Client: The target is a SUKH-4 family immunity protein from Streptomyces.

Target sequence: MRELRFSVTHDELVAVFGAGRVSRSDRREAEVLGLSGPTLEFLCTVGLPSMPKAEIAAPGGDCLLWGMDEPREKGQGRSGETWNWVVLGNMPGSTLFLDPATGTVHSSYGDPSDPGQRIALHSDVSSLAYTVHAVKKALPGIAAAATYEQREEMTEEIRRYIDERDPLVFAYEDSEWAGAFDEIAMGMWT

Starting minibinder: MTQEEKNERARQQAIAVGKAVEAVLGVRVVQEKFRNKRGHVIFLLSFFDKQGRKWLIKFSAPRNQ

The predicted pose of the binder on its target:
């Protein structure tokens, strides 16, 4: 059984996102989806932050993360090794899936059964929750920085902390987070 | 394709999209170039719509790893 990479708590998420924006899974429903072990316990006790898509539609506003949510349905309509993957929500341009067998999180631009459409993004759900939390917590300070170089230094500190604990997050140049951190440094999320 | 060629493609895409936005929406588009600490070159277009909202469009050529 693989231990989680990060120890972020429900209260820590609520402090940043507010109680209405942190969703914990119903245990029975999550078990029906095939979730177990540390993944199940994290989703039921800590949860994931969520943001309504309508609030993200405005350019240059608080356009952080779309529709991250509790596990919902399996990735229906596909066969092969991804038949039982669970939808966690979306980021701009991609859908986030959880593999119940490994606890890994993937982003996919299309059908996740097509290997060319997906990228491994987080080693586990704690890595996802921490990354979203760290970014949201840092944005006010980054918005106050006067220059690209100052903002980039701040995002680099966060990137290093995450990379040390979950190297998967930035392993691929086209990962959602690699792009997001560049955008944040350029002032696109503020 | 070399990284320089990929970056030039991204620059040309930004120019083409910027011109299309100016033509269709009748707005002025600003283009900026950034280079991050990993050497990635990124082009950013910005413009304001009729409601005064700022729009941002990013163009980059990811470096395969």

Consultant: All structures and outcomes here are computed predictions, not measurements.

Client: What does R38E do to the binder in the first trial?

Consultant: It is predicted to be deleterious. The binder's loop residue Arg38 forms a salt bridge with target Glu156 and rests against target Arg159 despite their like charges. The variant cannot be placed reliably, so repulsion from Glu156 is only an inference. The starting design remains the parent, meaning the best design so far.

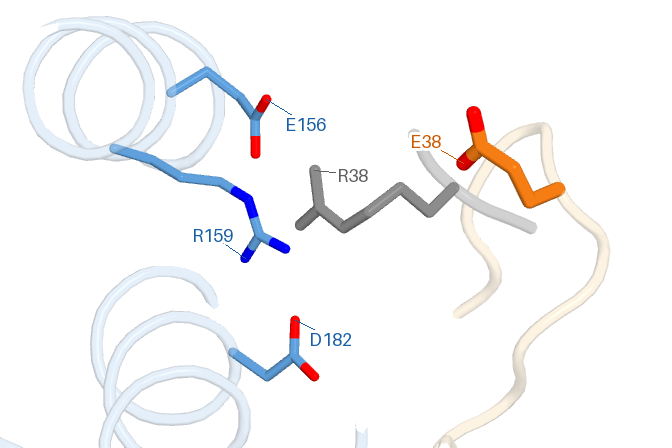
R38E laid onto the parent's pose, with the old side chain gray, the new one orange, and target Glu156, Arg159 and Asp182 blue. Each close-up shows one of several predicted models, with close polar atoms joined by dashes; some don't hold up in repeat predictions, and the text doesn't count them.

Client: What about I42F, on the second strand?

Consultant: This replacement is predicted to be strongly beneficial and is carried forward. Both side chains lie against target Asp182 and Met186. With the partners unchanged, the larger aromatic ring probably covers this helical surface more fully.

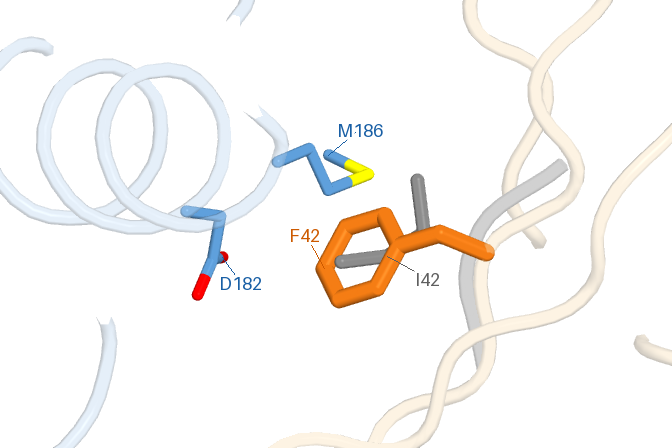
I42F beside target Asp182 and Met186.

Client: And L56F, on the third strand?

Consultant: It is predicted to be beneficial, so Phe56 joins Phe42 in the parent. Like leucine, it contacts Met188 in a target loop. Methionine's flexible, sulfur-containing side chain often fits well against a ring, which may explain the gain.

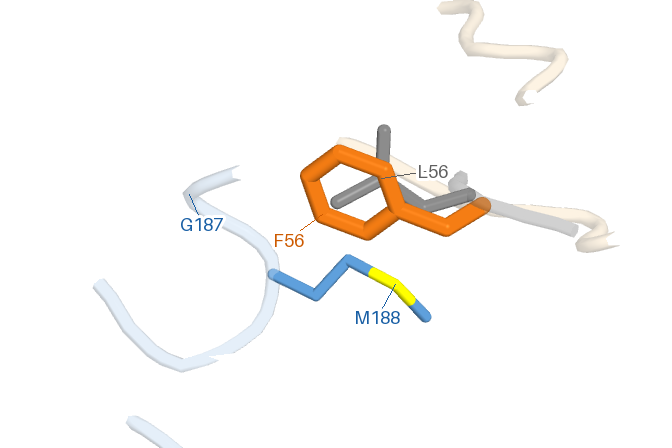
L56F with target Gly187 and Met188.

Client: How does K37Y+H40F fare?

Consultant: The pair is predicted to be strongly deleterious. In the parent, loop residue Lys37 touches target Glu152 and Glu156, with a backbone hydrogen bond to Glu152 and a salt bridge to Glu153. Binder His40, on the second strand, meets target Glu173. Two aromatic replacements may suit this acidic surface poorly, but the variant has no dependable pose, and this trial cannot separate their effects.

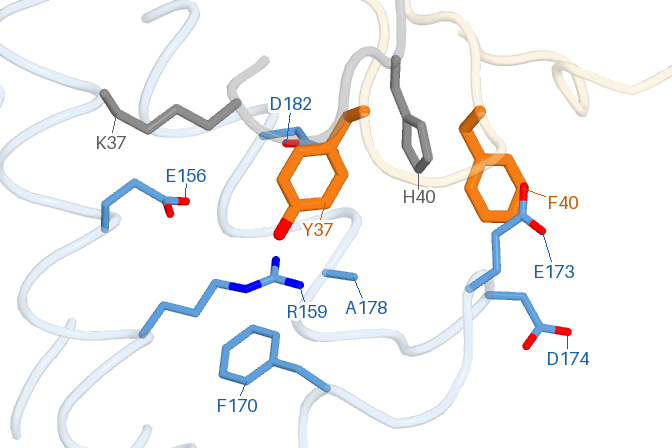
K37Y+H40F laid onto the parent's pose, with target residues including Glu156, Arg159 and Glu173.

Client: What happens with L45N+R63Q?

Consultant: The predicted effect is neutral, and the parent stays. Binder position 45, on the second strand, makes no lasting target contact as leucine or asparagine. At loop position 63, arginine and glutamine both only graze target Glu173, so there seems little to gain or lose.

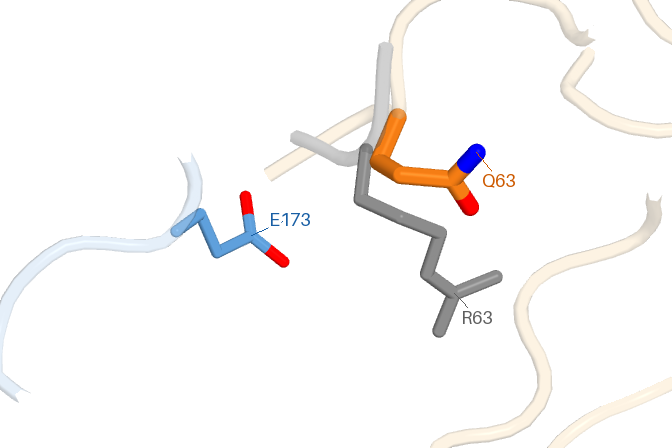
R63Q near target Glu173.

Client: What does R38I do?

Consultant: It is predicted to be strongly deleterious. The salt bridge to target Glu156 and the packing against Arg159 disappear, and isoleucine finds no steady partner. A short, branched hydrocarbon presumably lacks both the reach and the charge for this site.

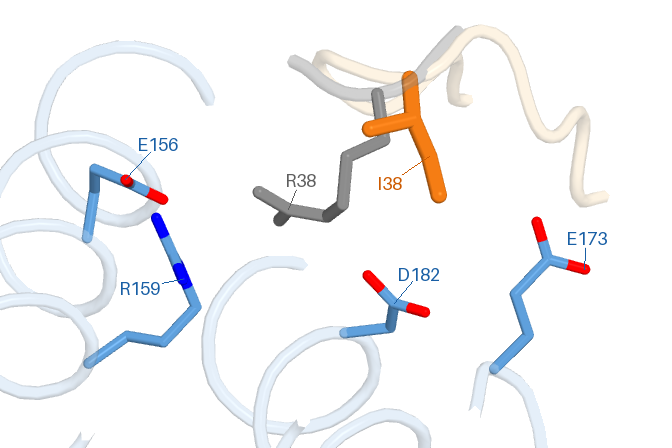
R38I with target Glu156, Arg159, Glu173 and Asp182.

Client: How about H40K+R63L?

Consultant: Together they are predicted to be beneficial, and both enter the parent. Binder Lys40 keeps histidine's contact with target Glu173 and adds a salt bridge to it. Binder Leu63 settles against the same glutamate and makes a backbone hydrogen bond, where arginine only brushed it. Either change could contribute, and neither is tested alone.

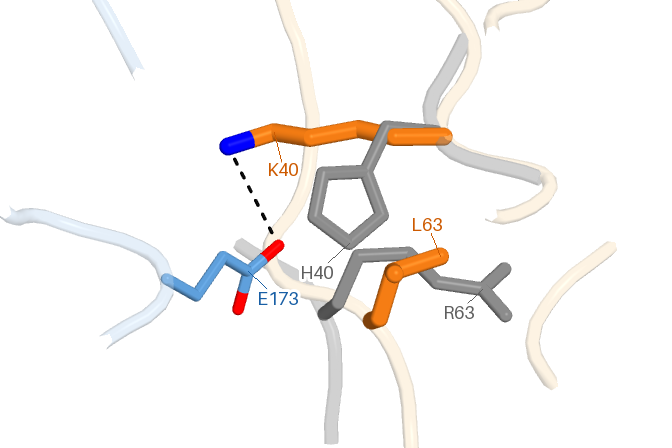
H40K+R63L around target Glu173.

Client: And K58A, on the third strand?

Consultant: This one is predicted to be neutral, so the parent keeps Lys58. Alanine gives up the salt bridge to target Glu183 and the contact with Met186, while still touching Met188. That salt bridge apparently adds little, perhaps because pairing the charges barely repays the cost of taking them out of water.

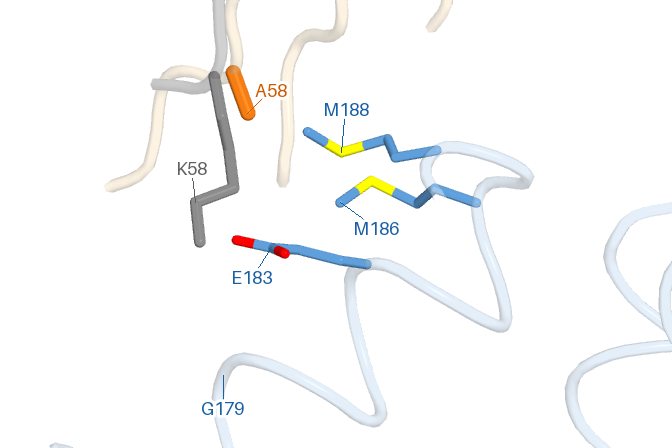
K58A with target Gly179, Glu183, Met186 and Met188.

Client: What comes of L44E, on the second strand?

Consultant: A strongly deleterious effect is predicted. Binder Leu44 sits against target Met188, whereas glutamate contacts Met186 instead. Placing a charge among these methionines is probably costly. New contacts elsewhere, from binder Arg53 to target Pro59 and binder Phe56 to target Gly187, do not compensate.

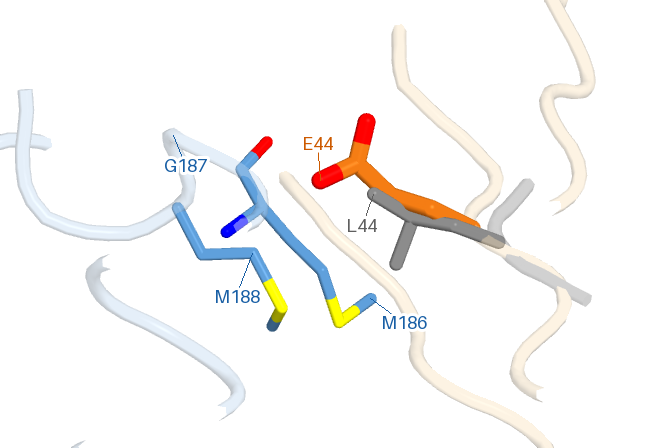
L44E beside target Met186, Gly187 and Met188.

Client: How does K37R+K58S compare with the parent?

Consultant: It is predicted to be neutral and is not adopted. Binder Arg37 preserves lysine's contacts and adds salt bridges to target Glu152 and Glu153, but also approaches the positive target Arg160. Binder Ser58, like alanine, loses target Glu183 and Met186 while keeping Met188. Since that loss is tolerated with alanine, arginine seems roughly equivalent to lysine at position 37.

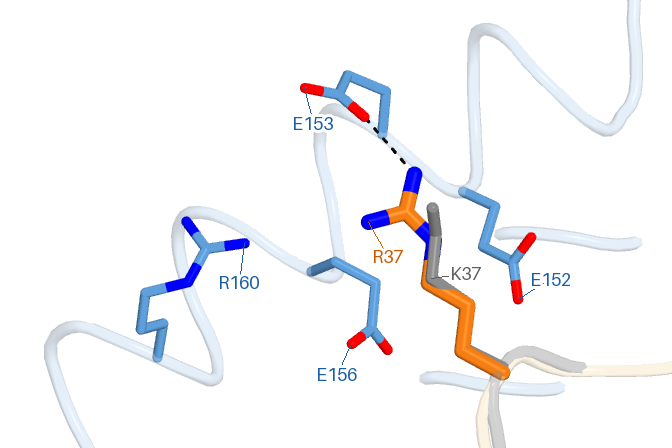
K37R among target Glu152, Glu153, Glu156 and Arg160.

Client: What about R38W+P62K?

Consultant: The combination is predicted to be deleterious. Binder Trp38 still leans on target Arg159 but loses the salt bridge to Glu156. Binder Lys37 picks up that bridge, while coming close to target Arg160. At loop position 62, proline skims target Glu173, and lysine skims both Glu173 and Asp174. Losing Arg38 is a plausible cause, given the other trials there, though the two replacements are not separated.

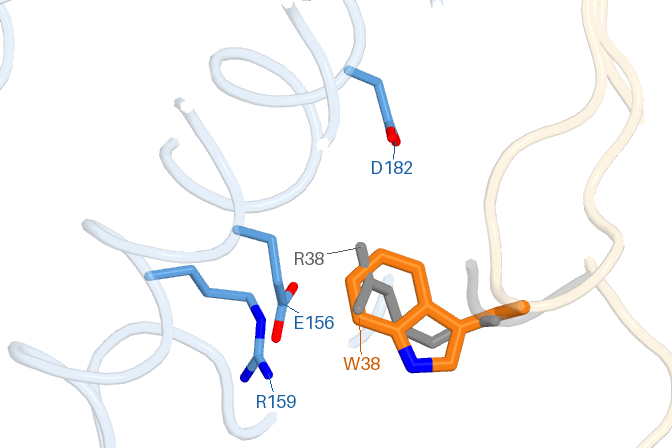
R38W with target Glu156, Arg159 and Asp182.

Client: And F56I+A61I?

Consultant: These are predicted to be deleterious together. Binder Ile56 still meets target Met188, while loop position 61 loses its faint contact with target Glu173. Target Met186 also trades a contact with binder Lys58 for one with Leu44. The result fits a preference for a ring at position 56, but A61I may share the responsibility.

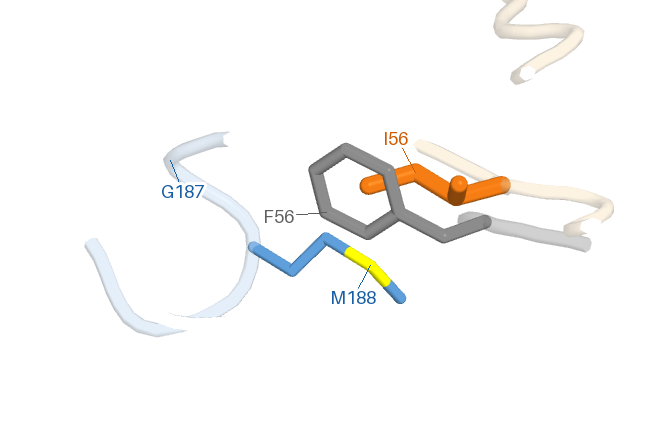
F56I next to target Gly187 and Met188.

Client: What does F34W do on the first strand?

Consultant: Tryptophan there is predicted to be deleterious. Both rings contact target Tyr148 and Met186, and binder Leu44 even gains a contact with Met186, so the contacts do not explain the result. The bulkier ring may simply fit less well.

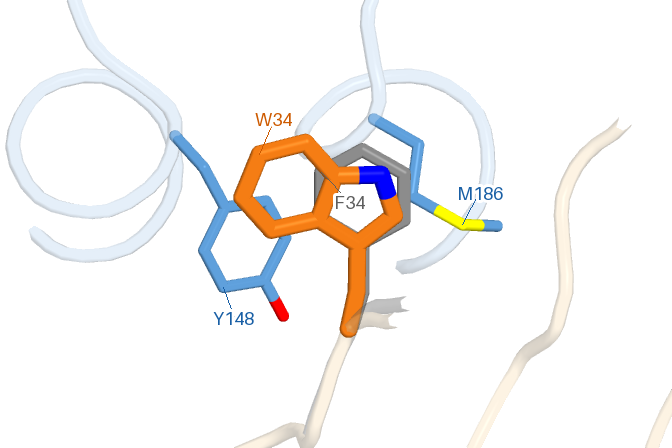
F34W with target Tyr148 and Met186.

Client: How does K37Y+K40N turn out?

Consultant: It is predicted to be strongly deleterious. Binder Tyr37 leaves target Glu152 and Glu156 for Arg159, and binder Asn40 offers target Glu173 a hydrogen bond in place of a salt bridge and packing. Binder Arg38 loses target Glu156 and Arg159, hydrogen bonding to the backbone of Phe170 instead, while binder Asn36 gains packing against target Asp182. This suggests that the loop rearranges at the expense of its charge pairing.

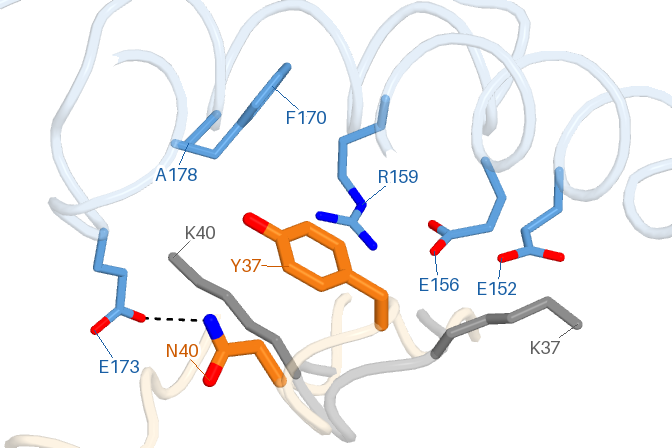
K37Y+K40N with target residues including Glu152, Glu156, Arg159, Phe170 and Glu173.

Client: And K37Y on its own?

Consultant: Alone, it is predicted to be strongly deleterious. The parent's Lys37 lies along target Glu152 and Glu156, with a backbone hydrogen bond to Glu152, whereas the variant has no trustworthy placement. A flexible, positive side chain probably suits this acidic helix better than a bulky ring. Tyrosine could therefore account for much of the loss in both paired trials containing it, leaving the effects of H40F and K40N uncertain.

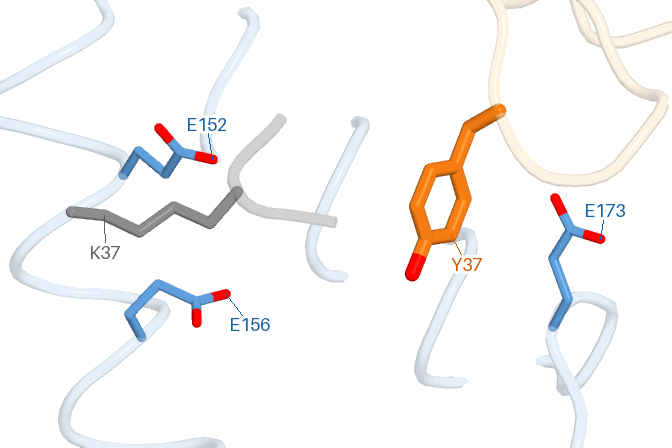
K37Y laid onto the parent's pose, with target Glu152, Glu156 and Glu173.

Client: Which design ranks highest overall?

Consultant: The one carrying H40K+I42F+L56F+R63L. It ranks far above the start, and its interface is predicted with confidence.

Final minibinder: MTQEEKNERARQQAIAVGKAVEAVLGVRVVQEKFRNKRGKVFFLLSFFDKQGRKWFIKFSAPLNQ

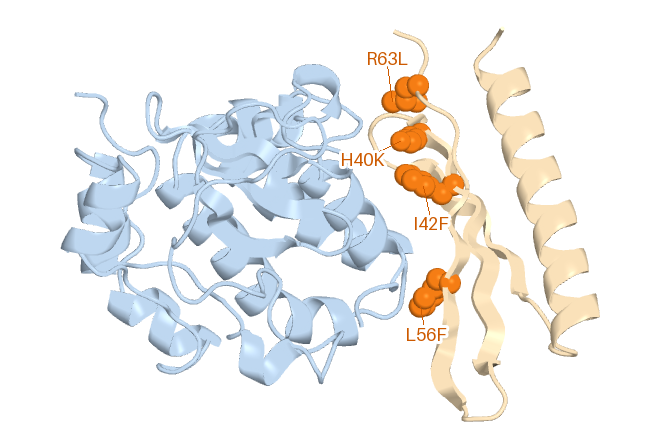
The whole final complex, with the target pale blue, the binder pale orange, and side chains that differ from the start as orange spheres.

Client: What does this target want from a binder?

Consultant: The predictions favor a hydrophobic strand face over target Met186 and Met188. Binder Phe42 covers Asp182 and Met186, binder Phe34 meets Tyr148 and Met186, and binder Leu44 and Phe56 rest on Met188. Phenylalanine is preferred to the aliphatic residues tried at 42 and 56, but tryptophan at 34 and glutamate at 44 are disfavored.

Beside that patch, they favor long, positive side chains facing the target's glutamates: lysine or probably arginine at 37 for Glu152, arginine at 38 for Glu156, and lysine at 40 for Glu173, the last supported only together with leucine at 63. Binder Asn36 hydrogen bonds to target Asp182 but is never varied, and position 58 tolerates losing its salt bridge. The predictions argue against tyrosine at 37, and against giving up Arg38 for an acidic or hydrophobic residue.